# Substitutions in a minibinder against a Nocardioides STAS domain-containing protein

The target was a STAS domain-containing protein from Nocardioides.

Target sequence: MGEGIRIGLDVAVETLPRHTVLRLAGEVDLAEVAAVRRAALAAVASGRDVVVDLGEVTFVDACGLATIVAVRRAVRAAGLACAVVAPSRVVRRVAALTRSEAALGWDLPARRRSRPVHRRWPSRRHEHPLHSRQPLRLLGS

Starting binder sequence: MFFFFFLNSSESEKEFQKLFREFFEQIDKLEKKFAGGGDAEKLFEKIEKKLRKFHKKFNKLIKELQ

Structure prediction before any mutation:
Amino acid sequence: MGEGIRIGLDVAVETLPRHTVLRLAGEVDLAEVAAVRRAALAAVASGRDVVVDLGEVTFVDACGLATIVAVRRAVRAAGLACAVVAPSRVVRRVAALTRSEAALGWDLPARRRSRPVHRRWPSRRHEHPLHSRQPLRLLGS
Amino acid sequence: MFFFFFLNSSESEKEFQKLFREFFEQIDKLEKKFAGGGDAEKLFEKIEKKLRKFHKKFNKLIKELQ
């Protein structure tokens, strides 16, 4: 059953000053693993944290989702942070059915935009009992 | 996209989730083995191997559910 509008996968790697964006567009499945691997290697070689942008992914099967998870893990093995962002409704549904959200970093306990933890940011614990001006931990220790 | 992974039974869903969990564990072990600057190309090669095995197991499970 052909949907008639499949165009395969386009992969782009864009290196920005603080991040490299690995953008996937189209259909992510097993046939595309080699292209995704080459792009992920290039992103890792940039030495910057990586953002995997799924905003133009129109289809993903189980192997495609597994590939995206594997990319995130490989980037992390290189010592870089990896965020997987902009999933479509279809991608989110496949991730939920396979319980892959944590592996994709979508169900982390500490969300970045959430509020600071419990005022771990002392307003000014400076000179507390240590020494004079020790600006080492303005936020929470 | 008629029905991807939600065949109408919780047993089927558990089998798929188990397959994904096992795959994630294998990839996590590779991540740990290569942590600290291992050969990234070799890491991706091993990941691709695991993906192909995962694909075969996934297709077999799909056929068993039909």
């Amino acid at each position: 059953m052909g949907e008639g509008i499949r165009i395969g996968l386009d992969v782009a790697v864009e290196t920005l000053p603080r991040h490299t964006v690995l953008r996937l567009a189209g259909e992510v499945d097993l046939a595309e693993v080699a292209a995704v691997r080459r792009a992920a290697l290039a992103a890792v070689a940039s030495g910057r944290d990586v953002v995997v942008d799924l905003g133009e992914v129109t289809f993903v099967d189980a192997c495609g989702l597994a590939t995206i998870v594997a990319v995130r893990r490989a980037v992390r093995a290189a010592g870089l942070a990896c965020a997987v962002v902009a999933p479509s409704r279809v991608v989110r549904r496949v991730a939920a059915l396979t319980r892959s959200e944590a592996a994709l970093g979508w169900d982390l306990p500490a969300r970045r935009r959430s509020r600071p933890v419990h005022r771990r940011w002392p307003s000014r614990r400076h000179e507390h009992p240590l020494h004079s001006r020790q600006p080492l931990r303005l936020l929470g220790s | 996209m008629f029905f991807f992974f939600f065949l109408n039974s919780s047993e089927s869903e558990k089998e798929f989730q188990k397959l994904f969990r096992e795959f994630f564990e294998q990839i996590d072990k590779l991540e740990k083995k290569f942590a600290g600057g291992g050969d990234a190309e070799k890491l991706f090669e091993k990941i691709e191997k695991k993906l192909r095995k995962f694909h075969k197991k996934f297709n077999k499970l799909i056929k068993e559910l039909q």

Every structure and effect described here was computed by modelling the complex and rating its interface, and none was measured.

Step 1. Ile27Val and Glu45Phe together left the binder level with the starting design in silico, and neither was kept. Valine lay against target Arg73 as isoleucine had. Binder Glu45 had only grazed target Arg37, and the phenylalanine found no stable partner.

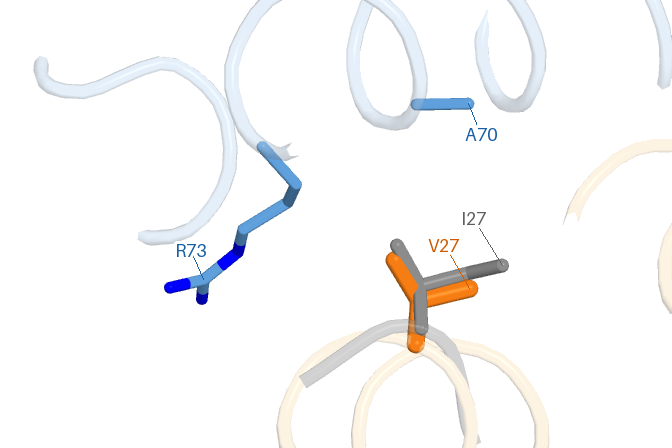
Ile27Val beside target Ala70 and Arg73, with the old side chain gray, the new one orange and target residues blue. The close-ups each come from a single predicted structure, whose polar contacts are dashed; the text goes by what most predictions agree on, which may be fewer bonds.

Step 2. Met1Ser made no appreciable difference and was set aside. The binder's terminal methionine had brushed target Val90, so little was surrendered when serine made no lasting contact.

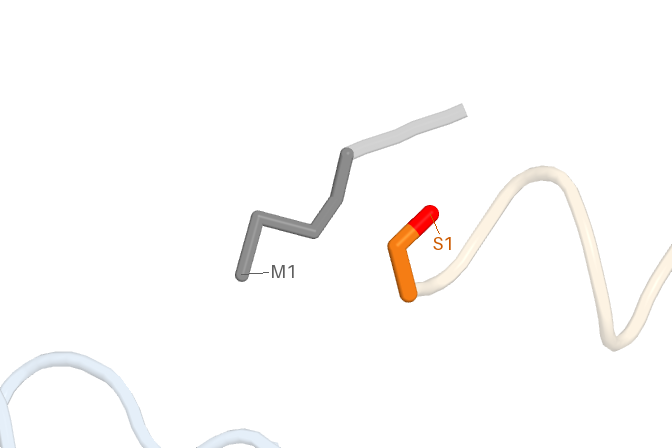
Met1Ser, with the old binder overlaid on the new pose and no target residue near enough to draw.

Step 3. With Phe6Val and Arg52Tyr, the design outperformed the parent sequence in silico, and both were carried forward. Binder position 6 had no persistent target contact with either side chain. In helix 3, tyrosine settled against target Leu30, where arginine had engaged nothing. Covering a leucine with an aromatic ring was a plausible source of the gain, but neither substitution was tried alone.

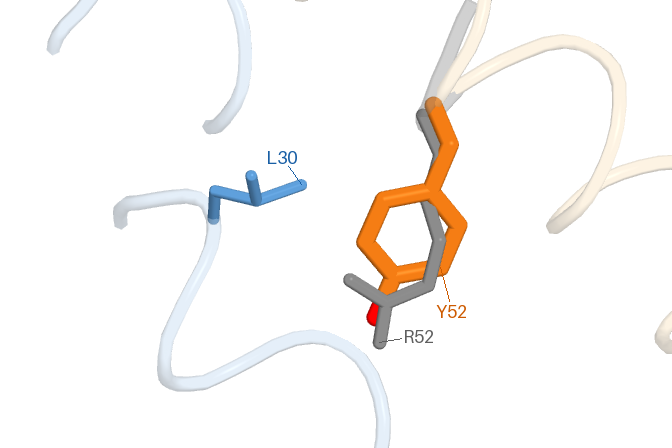
Arg52Tyr beside target Leu30.

Step 4. The combination of Phe20Leu and Glu41Asp underperformed by a wide margin and was discarded. In binder helix 2, Leu20 held on to target Thr98 but lost Ala62. Binder Asp41 preserved both the salt bridge to target Arg37 and the contact with Leu41. Elsewhere, the binder's loop residues Gly36 and Gly37 lost their backbone hydrogen bonds to target Ala77.

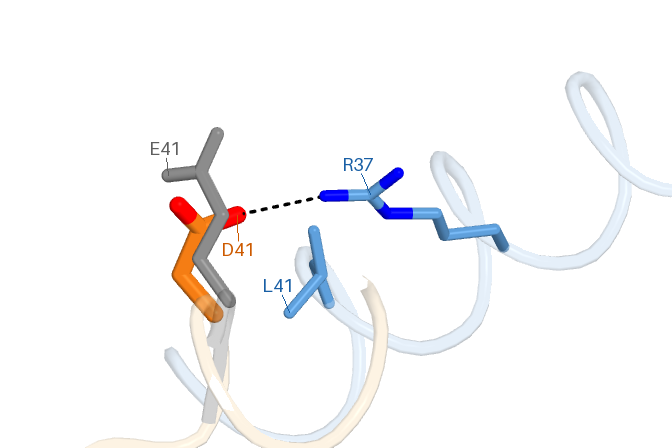
Glu41Asp with target Arg37 and Leu41.

Step 5. Phe20Leu alone also underperformed, though less severely, and was dropped. Leucine again reached target Thr98 without spanning to Ala62, and new contacts from binder Phe4 and Phe16 did not make up the difference. The comparison suggested that Glu41Asp had deepened the previous loss, at least in that pairing.

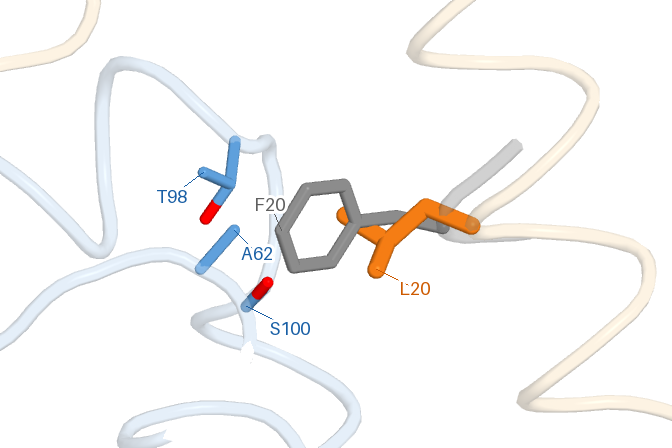
Phe20Leu among target Ala62, Thr98 and Ser100.

Step 6. Phe54Leu matched the parent sequence, which was retained. The ring in binder helix 3 had covered target Ala62, Cys63 and Ala66, whereas leucine merely skimmed Ala66. Binder Phe58 picked up target Cys63, perhaps compensating.

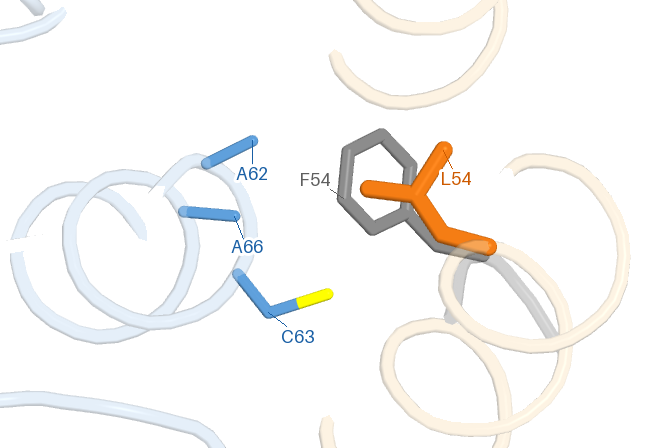
Phe54Leu facing target Ala62, Cys63 and Ala66.

Step 7. Leu51Gln underperformed in silico and was rejected. This helix 3 leucine had nestled among target Val33, Ala66 and Thr67. Glutamine exchanged that packing for a hydrogen bond to Thr67, and binder Tyr52 parted from target Leu30. The bond probably could not repay the cost of placing an amide on a largely nonpolar patch.

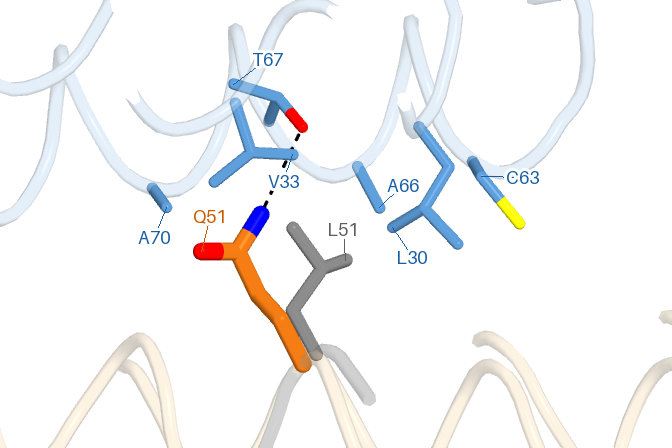
Leu51Gln with target Leu30, Val33, Cys63, Ala66, Thr67 and Ala70.

Step 8. In the loop between binder helices 2 and 3, Ala35Leu underperformed and was not kept. Alanine had made glancing contact with target Ala77, and leucine only grazed Arg76 and Ala77. Binder Gly37 lost its backbone hydrogen bond to target Ala77, suggesting that the added bulk disturbed the loop.

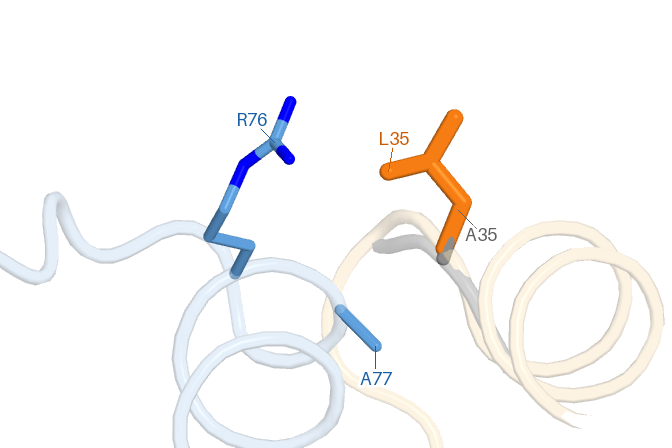
Ala35Leu near target Arg76 and Ala77.

Step 9. Ile47Leu underperformed the parent sequence, so isoleucine stayed. Leucine added target Ala74 to the existing contact with Ala70, yet the bond between binder Gly37 and target Ala77 again disappeared. Different branching in helix 3 may have shifted how the nearby loop sat.

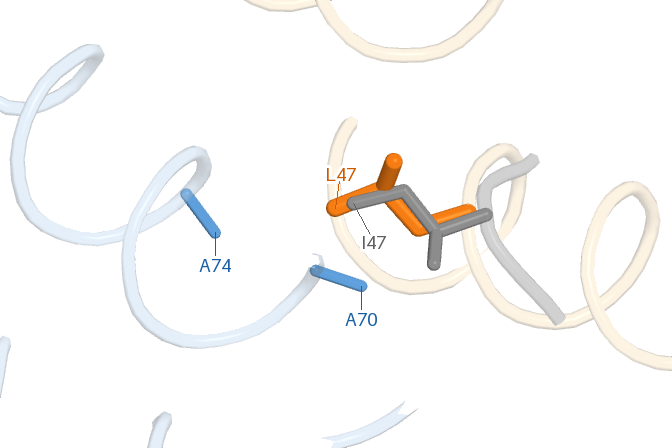
Ile47Leu opposite target Ala70 and Ala74.

Step 10. Phe44Trp outperformed the parent sequence by a large margin in silico and was adopted. From binder helix 3, phenylalanine had already contacted target Arg37, Ala40, Leu41, Val71 and Ala74. Tryptophan kept them all and extended to Ala70. Its broader indole ring probably filled the space between these target helices more completely, where small alanines left room.

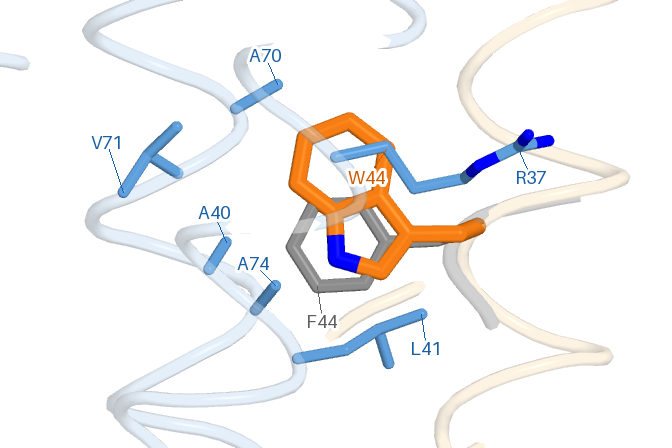
Phe44Trp among target Arg37, Ala40, Leu41, Ala70, Val71 and Ala74.

Step 11. Phe24Met underperformed the new parent sequence and was dropped. The ring in binder helix 2 had rested on target Val69, Ser100 and Ala103, while methionine only brushed Val69, Arg99 and Ala103. Binder Phe20 also traded target Ala62 for Leu65, Ala66 and Ser100, so the effect could not be assigned simply to the missing ring.

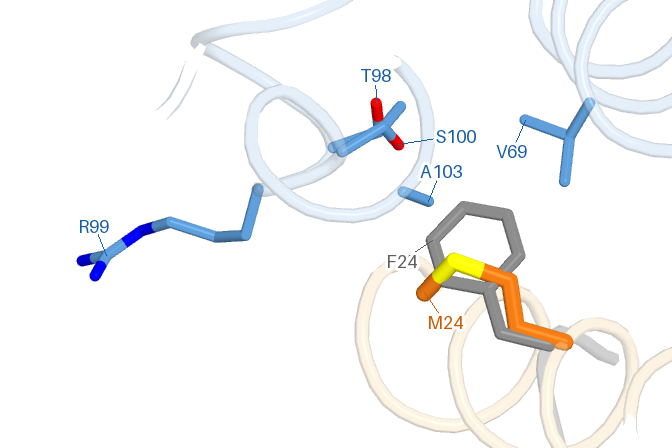
Phe24Met with target Val69, Thr98, Arg99, Ser100 and Ala103.

Step 12. Introduced together, Phe2Ile and Ala40Ile underperformed, and both were discarded. Binder position 2 lost its contact with target Phe59. At binder position 40, where alanine had scarcely reached target Leu41, isoleucine pressed against Leu41 and Ala74. Either the lost aromatic pairing or a branched side chain near the start of helix 3 could have been responsible.

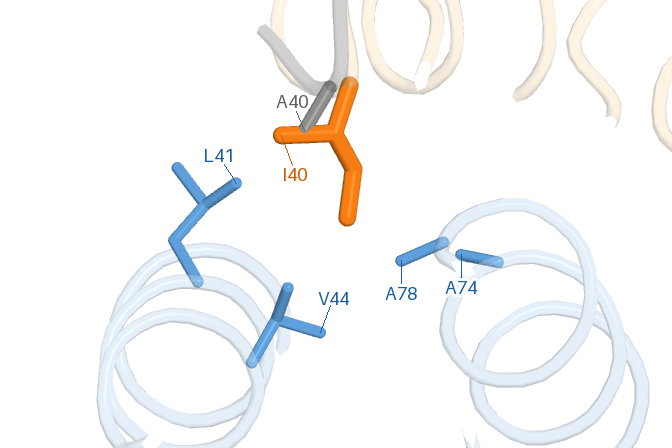
Binder Ala40Ile with target Leu41, Val44, Ala74 and Ala78.

Step 13. The charge reversal Glu48Arg underperformed in silico and was not retained. Glutamate in binder helix 3 had lain against target Val33 and formed a salt bridge with Arg37, whereas arginine had no stable partner. Binder Glu41 also left target Leu41, although helix 1 gained contacts. Losing the ion pair may have contributed in this background.

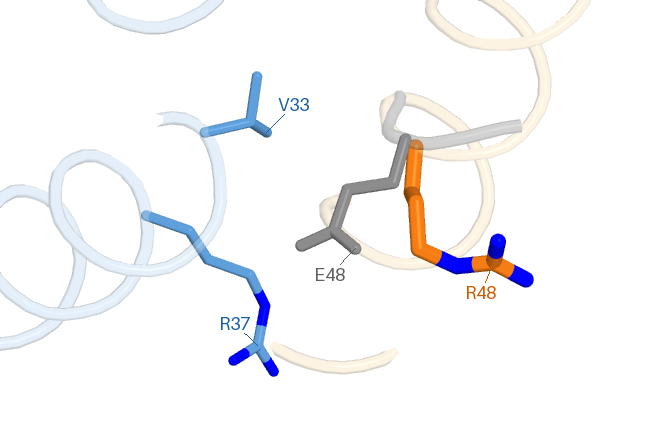
Glu48Arg beside target Val33 and Arg37.

Step 14. Glu13Ser with Phe20Leu performed on a par with the parent sequence, which stood. Serine gave up a marginal contact with target Leu97, and leucine only grazed target Thr98 and Ser100. Meanwhile binder Phe3 gained target Asp61 and Ala62, and binder Phe4 gained target Val94. Helix 1 may have covered for the missing ring, but it had also gained contact in step 5, so the differing outcomes were not fully explained.

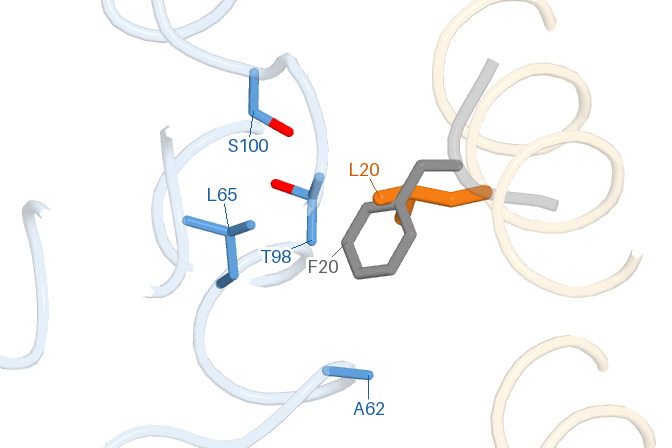
Phe20Leu with target Ala62, Leu65, Thr98 and Ser100.

Step 15. Phe23Tyr outperformed the parent sequence in silico and was carried forward. The ring in binder helix 2 remained against target Ala66, and the tyrosine added a hydrogen bond to that residue's backbone. Binder Phe4 also gained target Leu97. Unlike Leu51Gln, this substitution supplied a polar bond without sacrificing packing, a likely reason for the gain.

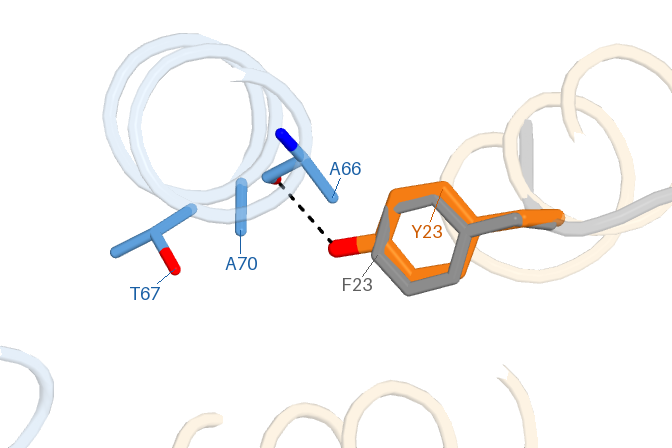
Phe23Tyr facing target Ala66, Thr67 and Ala70.

Step 16. Phe24Ser and Glu48Lys together produced no clear change and were not adopted. Serine only skimmed target Val69 and Ala103, and lysine lost target Val33 and the salt bridge to Arg37. Binder Phe20 moved from target Ala62 to Leu65, Ala66 and Val69, possibly filling some vacated space. The contacts did not explain why this pair was tolerated when Phe24Met and Glu48Arg were not.

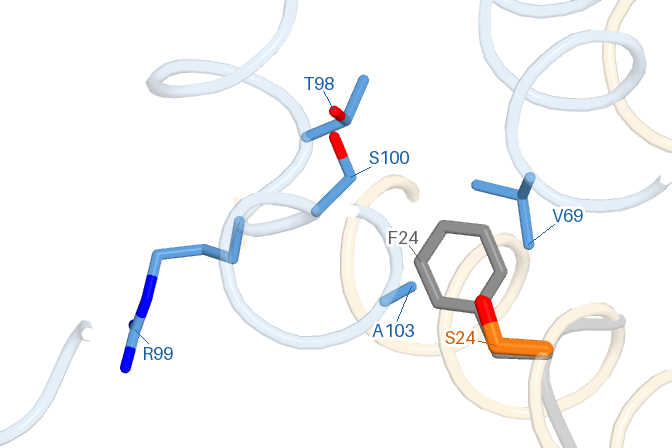
Phe24Ser with target Val69, Thr98, Arg99, Ser100 and Ala103.

Step 17. With Ile27Leu and Ala40Gln, the binder outperformed the parent sequence, and both were kept. Leucine retained target Arg73 and added Val69 and Ala70. Glutamine replaced a faint contact with target Leu41 by lying against Val44 and hydrogen bonding to the backbone of Ala74. Both enlarged the interface, and their contributions could not be separated.

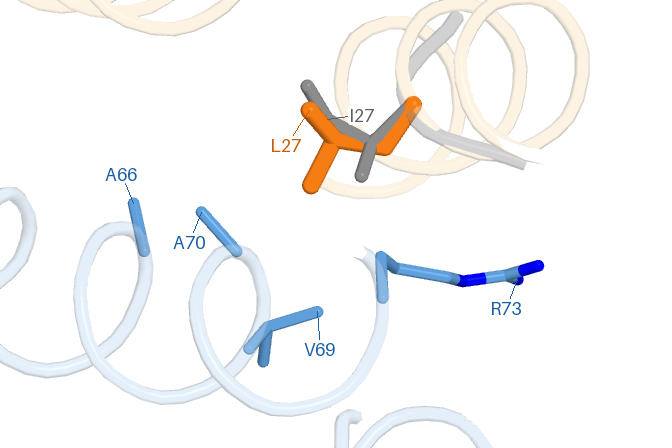
Ile27Leu among target Ala66, Val69, Ala70 and Arg73.

The best design combined Phe6Val, Phe23Tyr, Ile27Leu, Ala40Gln, Phe44Trp and Arg52Tyr. It far outperformed the start in silico, and its interface was predicted with confidence, although binder Tyr52 was no longer among the contacting residues.

Final binder sequence: MFFFFVLNSSESEKEFQKLFREYFEQLDKLEKKFAGGGDQEKLWEKIEKKLYKFHKKFNKLIKELQ

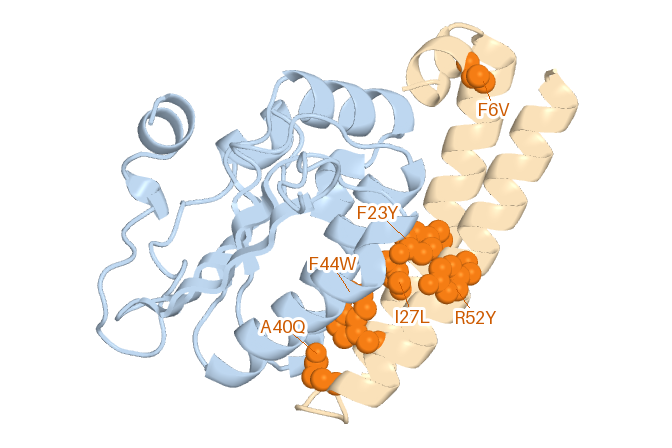
The whole final complex, with the target pale blue, the binder pale orange and side chains that differ from the start as orange spheres.

The predictions favored a binder whose helices 2 and 3 covered the target's alanine-rich helical face with large, mostly nonpolar side chains. The clearest preferences were tryptophan at binder position 44 and tyrosine at 23, bonded to the target backbone. Binder Ile47 and Leu51 were best left alone, and Leu27 and Gln40 were favored as a pair, as were Val6 and Tyr52. Around this core, binder Asp28 and Glu31 paired with target Arg73, Glu31 also with target Arg76, and binder Glu41 and Glu48 with target Arg37.

The predictions disfavored glutamine at binder position 51, leucine at 47 or in the loop at 35, and isoleucines at 2 and 40 together. Binder Phe20, Phe24 and Glu48 were the safer choices at their positions, since single replacements underperformed even though certain paired substitutions were tolerated.